Side-chain replacements in a nanobody against a bacterial cupin protein

The target is a bacterial Cupin type-2 domain-containing protein, with this sequence: MNKYLKNSQTFESSCIPKTVNASIAVLSPKKDKDFIVRKVTLAIDGSMPNHINEIQHQQYVLKGEAKVIVGDEEYHAKAGDFIYIPAGVAHKYDACYGSEYEFLCMITTKEDKISML

The binder is a nanobody, and it starts from this sequence: QVQLVETGGGLVQPGGSLRLSCTASGFFSLNAIENWVRQAPGKGLEWLSSILTLYGDITYADSVKGRFTISRDNAKNTLYLQMNSLQPDDTAVYFCARSRDYSKPRELAYWGQGTQVTVSS

Predicted starting complex, target first:
């Protein structure tokens, strides 16, 4: 068992409430937390409805494609893209291009209150 | 604007069990630090247990380790405390509380109103 290097697929994944086929795995260690890195996966045709986070999110797309709306802007996101979601800005995701959509999501240590719209 | 509501308190005989629930309304969070704390009559606050929502990292005070179990149902956005082998000195008002920031886990920013647990014959 590797002390410092772990494949992200070995982490436990949890369903994200109020979504369609979206799941999340926390990759950051349980201690020494200055920030939290999570892997979010939308299955094919999965979605996250329009919502607001109390804190900013920074995201890096690992694989696949999705329609992503941030505020009033619509994007076709794909692997290699970086997405900045300011605190309080509504956003949504739809894995509607025939593939799953997977991204890293990076947040601070502050509690992130989530409001569905 | 987070409201935490505890339920499940009541009167129980020594050796009995109760399960407390704590529900948050209006919002949910995937990265909360959630706690159970109690206050016996005339006493100060006693921290009992913590759980980190997605990590599942759980800690207990020595006074309840082995008898109390903290758990969470993410789908229902509900925190639980299963209390077994209750004794009269477990009599207290039980609160759920949340830290606002992982880096400040002892700063409990949000509290429920509490639920009374009374252990007596």
């Amino acid at each position: 068992m590797n002390k410092y290097l772990k494949n992200s697929q070995t982490f436990e994944s949890s369903c994200i409430p109020k979504t369609v086929n979206a799941s999340i795995a926390v990759l950051s260690p349980k201690k020494d937390k200055d920030f939290i890195v999570r892997k979010v996966t939308l299955a094919i045709d999965g979605s996250m409805p329009n919502h607001i986070n109390e804190i900013q999110h920074q995201q890096y797309v690992l694989k696949g494609e999705a329609k992503v709306i941030v505020g009033d802007e619509e994007y076709h996101a794909k692997a290699g893209d970086f997405i900045y979601i300011p605190a309080g800005v509504a956003h949504k995701y739809d894995a509607c291009y025939g593939s799953e959509y997977e991204f890293l999501c990076m947040i601070t240590t502050k509690e992130d209150k989530i409001s569905m719209l | 604007q987070v409201q935490l509501v505890e339920t499940g308190g009541g009167l129980v005989q020594p050796g009995g069990s109760l399960r407390l629930s704590c529900t948050a309304s209006g919002f949910f969070s995937l990265n909360a630090i959630e706690n159970w704390v109690r206050q016996a009559p005339g006493k100060g606050l006693e921290w009992l247990s913590s759980i980190l929502t997605l990590y599942g990292d759980i800690t207990y005070a020595d006074s309840v380790k082995g008898r109390f179990t903290i758990s969470r149902d993410n789908a229902k956005n509900t925190l639980y405390l299963q209390m077994n082998s209750l004794q009269p000195d477990d009599t207290a008002v039980y609160f759920c509380a949340r830290s606002r920031d992982y880096s400040k886990p002892r700063e409990l920013a949000y509290w429920g109103q509490g639920t009374q647990v009374t252990v007596s014959s």

Every effect on binding described here, like every structure, is computed rather than measured. Residues are numbered sequentially along each chain, without an antibody numbering scheme.

Let's begin with the site. The target's stretch from T109 to M116 meets the binder's CDR1 and CDR3 loops, which hydrogen bond to its backbone. Along that stretch, binder R98 forms a salt bridge with target E111, and binder F28 rests among target P17, K18, I114 and M116. CDR2 covers a neighbouring patch, around target V26 and the loop from S28 to K33. Each trial alters the best design so far, which we'll call the working design.

Trial 1 makes two replacements in CDR3, R to L at position 100 and Y to R at position 102, and the pair is predicted to improve binding. Both positions keep their backbone hydrogen bonds, 100 with target E111 and 102 with target T109. The new arginine lies against target I36 and T109 as the tyrosine did, but gives up the contact with target K33. Meanwhile, binder Y110 switches its hydrogen bond from target K113 to E111. We can't credit either replacement alone, and both go forward.

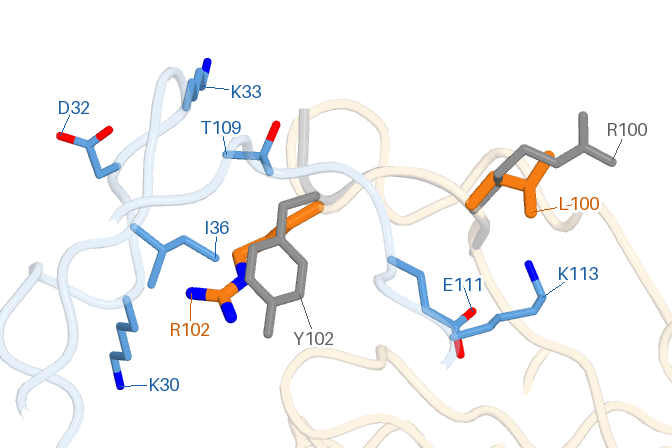
Y to R at position 102 and R to L at position 100 near target K33, I36, T109 and E111, with old side chains gray, new ones orange and target residues blue. In every panel, a dashed line is a polar contact in that particular model; only those that persist from model to model count as bonds in the text.

Trial 2, S to P at position 99 in CDR3, ranks higher and joins the working design. Serine and proline both only graze target E111, and binder Y110 loses its hydrogen bond to that residue, so contacts don't explain the gain. Proline restricts the backbone and may steady the loop.

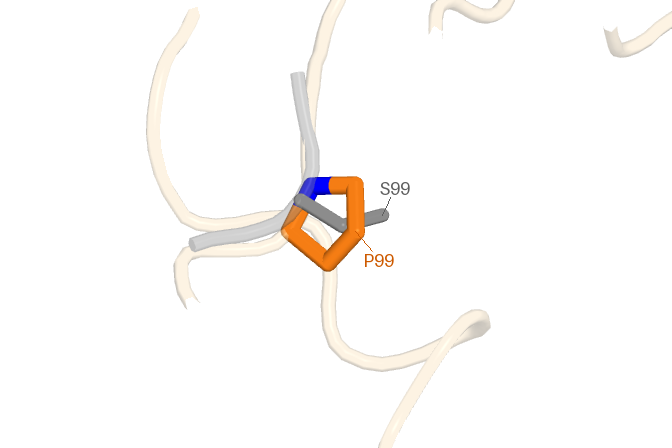
S to P at position 99, with no target residue near enough to draw.

In trial 3, Y to W at position 55 in CDR2 is predicted to weaken binding. Tryptophan still touches target V26 and K30 and adds P29, but the hydrogen bond to the backbone of target S28 is gone. That bond may be worth more than a larger ring, and tyrosine stays.

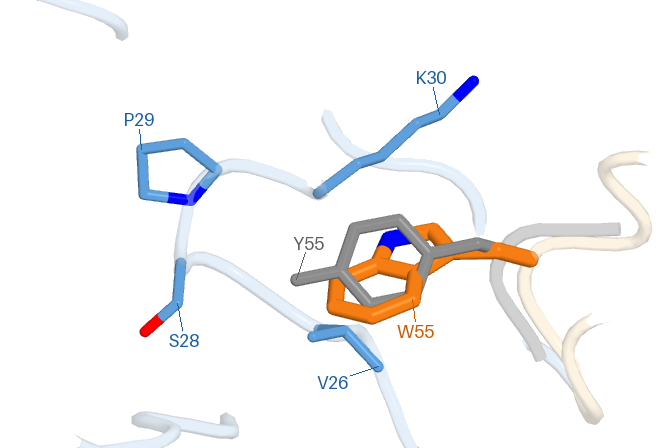
Y to W at position 55, beside target V26, S28, P29 and K30.

Trial 4 combines S to H at position 29 in CDR1 with R to S at position 102, and ranks far lower. Beforehand, binder S29 sits against target E111 and bonds to the backbone of target D112, while binder R102 touches target I36 and pairs with the backbone of target T109. The variant cannot be placed reliably on the target, so we have no new contacts to read and can't divide the blame.

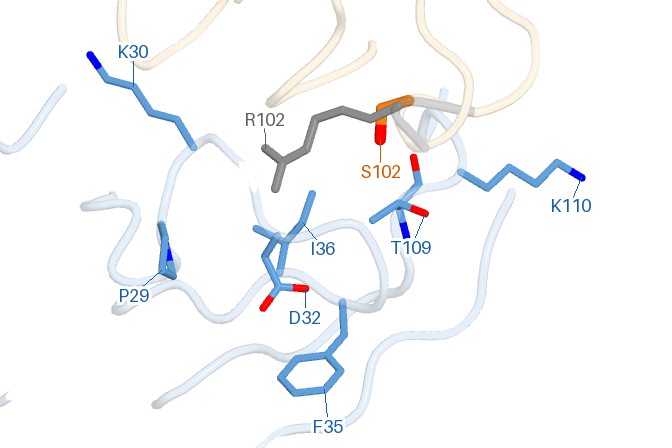
R to S at position 102, laid onto the earlier design's pose near target I36 and T109.

Trial 5 changes only S to R at position 29, which is predicted to impair binding severely. Again there is no trustworthy pose. Serine's close approach to target E111 and D112 probably leaves little room for a long side chain, even one whose charge should suit two acidic neighbours.

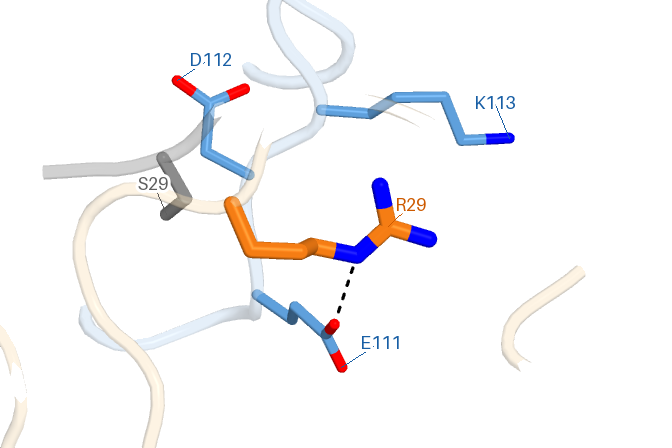
S to R at position 29, with target E111, D112 and K113.

In trial 6, F to Y at position 27 in CDR1 ranks lower. Either ring lies against target K113, and that lysine even gains a contact with binder V2 and a hydrogen bond with binder Y110. The contacts leave the cost of the added hydroxyl unexplained.

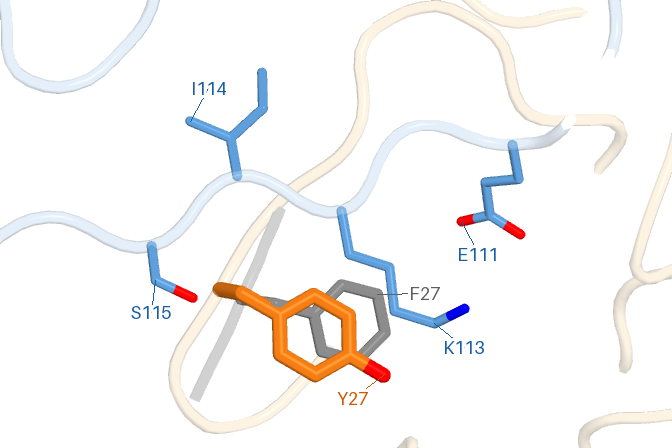
F to Y at position 27, near target K113 and S115.

With L to Y at position 100, trial 7 ranks about the same, so leucine stays. Both residues hold target E111 through a backbone-to-backbone hydrogen bond, which may be why the side chain matters little. An added bond from binder Y110 to target E111 brings no evident benefit.

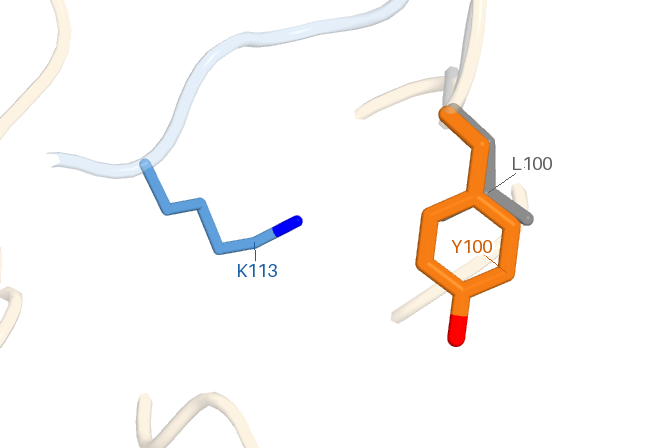
L to Y at position 100, with target K113.

Trial 8, F to Q at position 27, is predicted to weaken binding. Glutamine stays against target K113 and adds hydrogen bonds to target E54 and S115, while binder S29 gains one to target E111. However, binder G26 loses its backbone bond to target S115. The new polar contacts apparently don't repay the loss of that bond and the ring.

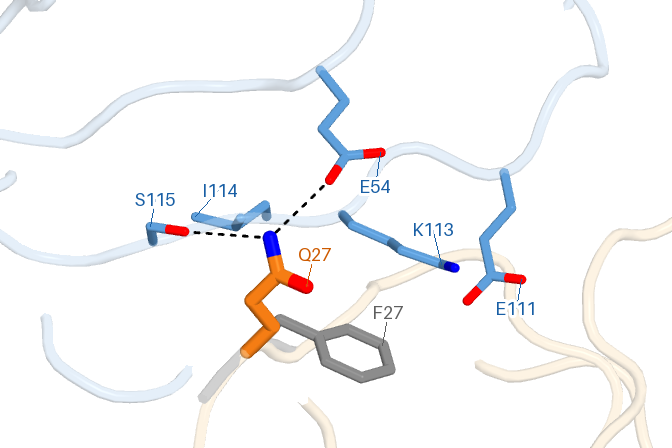
F to Q at position 27, among target E54, K113 and S115.

In trial 9, L to D at position 52 in CDR2 is predicted to strengthen binding, and we carry it forward. Leucine only brushes target K30, and aspartate makes no lasting target contact. Elsewhere, binder S29 gains a hydrogen bond to target E111, binder L30 reaches target P17, and binder L54 reaches target I36. Binder R102 and S103 lose contact with target I36 and K33, respectively. The benefit may come from this resettling, or from a negative charge near the target's lysine-rich loop.

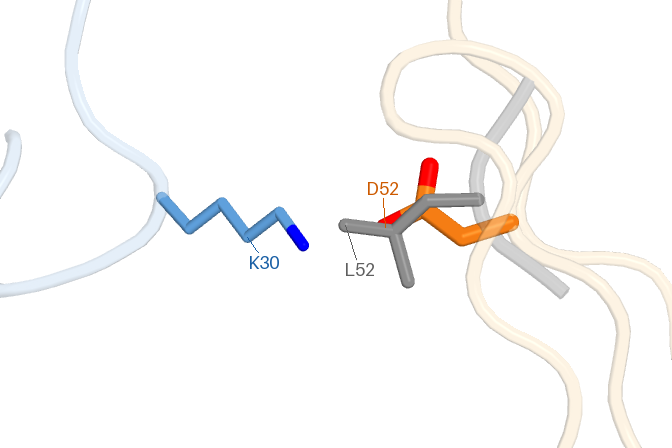
L to D at position 52, with target K30.

Trial 10, L to F at position 54 in CDR2, ranks far lower. Leucine sits on the hydrophobic target residues V26 and I36. Phenylalanine touches both and extends to target R38, so it has more partners, but the rigid ring probably fits this patch poorly.

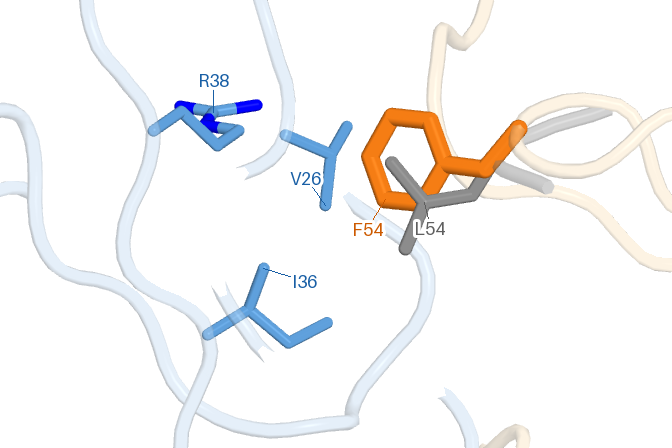
L to F at position 54, beside target V26, I36 and R38.

In trial 11, F to D at position 27 is predicted to weaken binding greatly. Aspartate bonds to target S115 but gives up the packing against target K113. The hydrogen bonds from binder G26 to target S115 and from binder S29 to target E111 also disappear. Lysine has a long hydrocarbon stem, and covering it seems more useful here than offering an opposite charge.

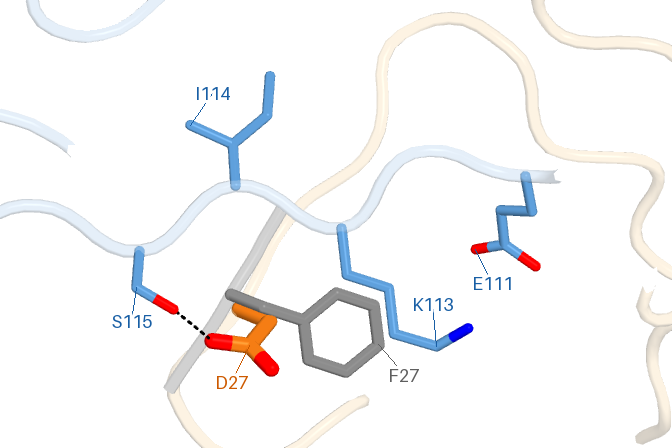
F to D at position 27, near target E111, K113 and S115.

Trial 12 brings L to D at position 54 and is predicted to impair binding. Aspartate keeps target V26 but loses I36. In CDR1, binder S29 loses its bond to the backbone of target D112, and binder A32 leaves target E111. A short, charged side chain is probably a poor match for this nonpolar patch.

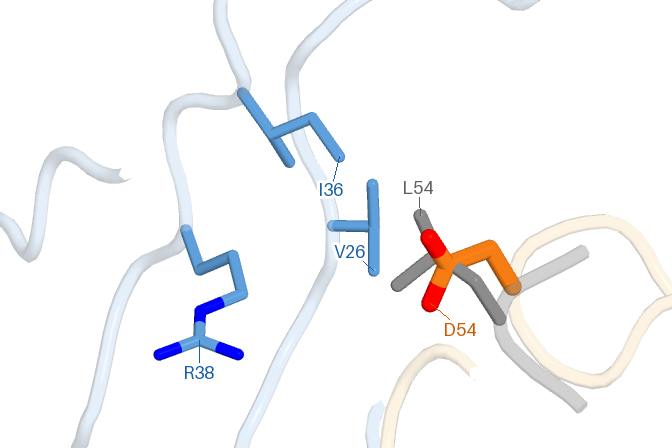
L to D at position 54, beside target V26, I36 and R38.

Trial 13 pairs F to Q at position 28 with Y to D at position 55, and ranks far lower. In the working design, the first ring fits among target P17, K18, I114 and M116, and the second spans target V26, P29, K30 and K33. Without them, no dependable pose emerges. Lost aromatic packing is a likely cause, though we can't separate the two replacements.

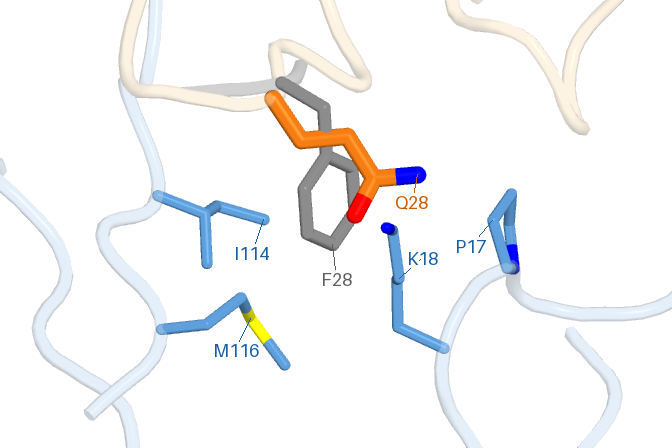
F to Q at position 28, among target P17, K18, I114 and M116.

In trial 14, R to Q at position 102 ranks lower. Glutamine removes a positive charge close to target K33, which ought to help, and keeps the backbone bond with target T109. But it no longer packs against that threonine, which may be part of the cost.

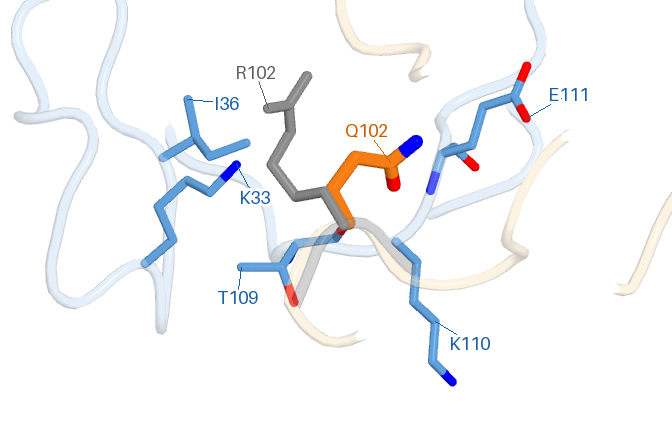
R to Q at position 102, near target K33, I36 and T109.

Trial 15 joins Y to K at position 55 with R to Y at position 98 in CDR3, and is predicted to impair binding sharply. The variant has no reliable placement. It removes the tyrosine that bonds to the backbone of target S28 and P29, and the arginine that pairs with target E111. A lysine might also be repelled by target K30 and K33, but either replacement could be responsible.

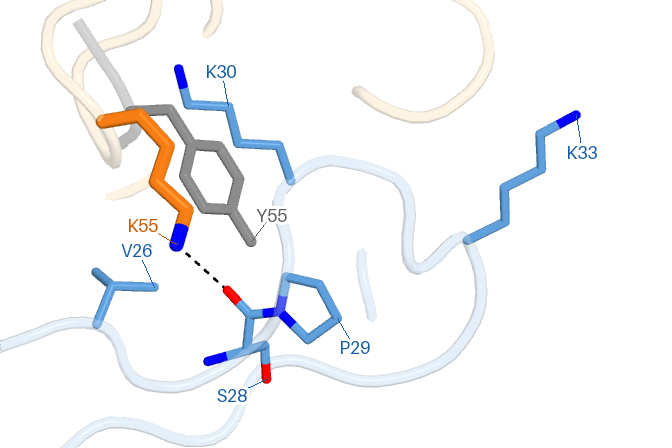
Y to K at position 55, with target V26, S28, P29, K30 and K33.

In trial 16, L to G at position 54 is predicted to weaken binding. Glycine hardly reaches target V26 and loses I36, and binder L30 slips off target P17. Binder R102 is no longer close to the like charge of target K33, but any relief seems too small to offset the uncovered hydrophobic patch.

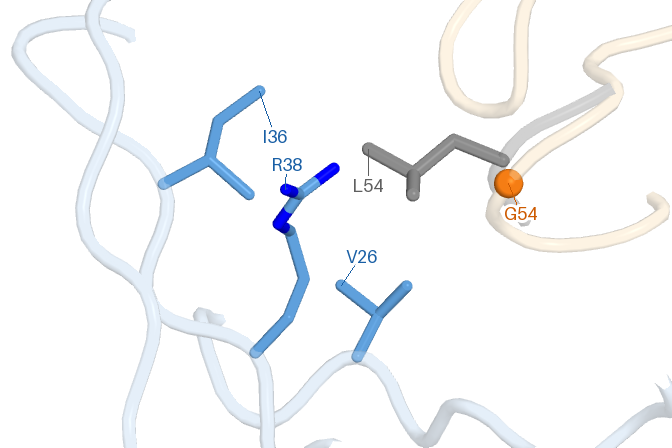
L to G at position 54, beside target V26, I36 and R38.

Trial 17, S to K at position 29 together with D to L at position 101 in CDR3, ranks far lower. Binder S29 had hydrogen bonds to target E111 and the D112 backbone, while binder D101 bonded to target T109 and touched K110. The new pose is too uncertain to interpret. Crowding at position 29 would agree with trial 5, although losing the aspartate may contribute.

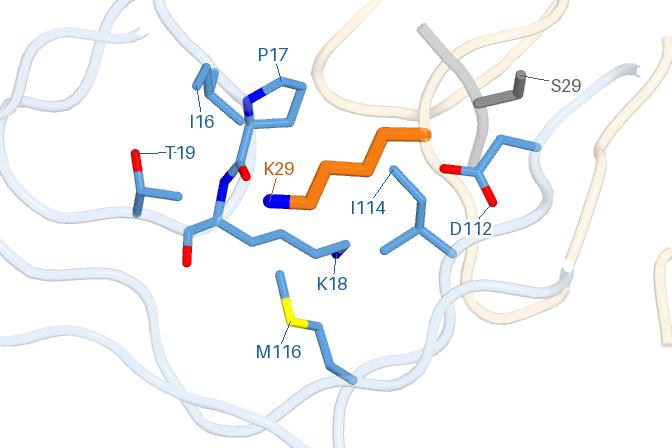
S to K at position 29, laid onto the earlier design's pose near target P17, D112 and I114.

In trial 18, R to L at position 102 is predicted to impair binding. Leucine keeps both the backbone bond and the packing with target T109, and binder S103 gains a contact there, but binder D101 leaves target K110. Packing against the threonine therefore can't be the whole reason arginine is preferred, and the contacts don't settle the rest.

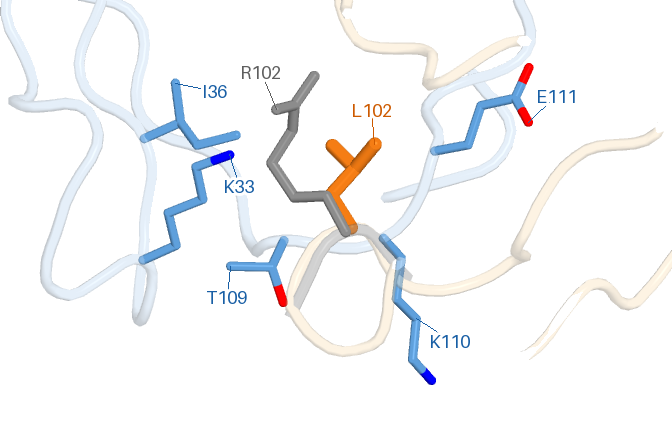
R to L at position 102, near target K33, T109 and K110.

The best of the series is the working design from trial 9, which ranks far higher than the start and has a confidently predicted interface. It carries L to D at position 52, S to P at position 99, R to L at position 100 and Y to R at position 102.

Here is its sequence: QVQLVETGGGLVQPGGSLRLSCTASGFFSLNAIENWVRQAPGKGLEWLSSIDTLYGDITYADSVKGRFTISRDNAKNTLYLQMNSLQPDDTAVYFCARPLDRSKPRELAYWGQGTQVTVSS

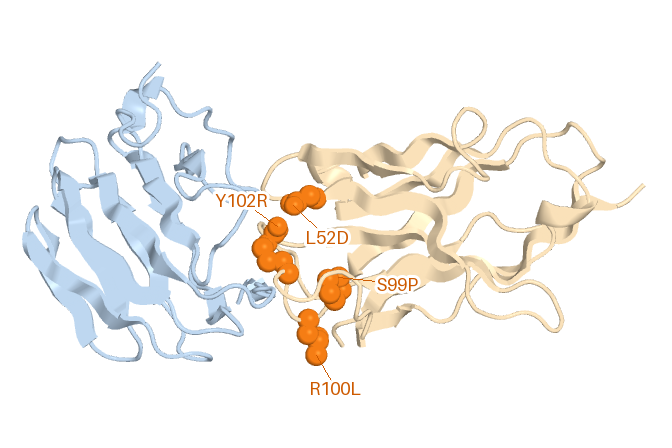
The whole final complex, with the target pale blue, the binder pale orange and the side chains that differ from the start as orange spheres.

So what does this target want from a binder? In CDR1, the predictions favor phenylalanine at 27 against target K113, and a small serine at 29 beside target E111 and D112. In CDR2, they favor aspartate over leucine at 52, leucine at 54 on target V26 and I36, and tyrosine at 55 for both packing and hydrogen bonding. In CDR3, they favor proline at 99 and arginine at 102, while 100 accepts leucine or tyrosine. Binder F28, R98 and D101 also carry the modelled interface, through aromatic packing, a salt bridge and a hydrogen bond, though none is tested alone.

The predictions argue against long side chains at binder position 29, polar replacements at 27, tryptophan at 55, and a ring, a negative charge or glycine at 54. Throughout, they appear to reward a side chain's fit more than the extra contacts it can make.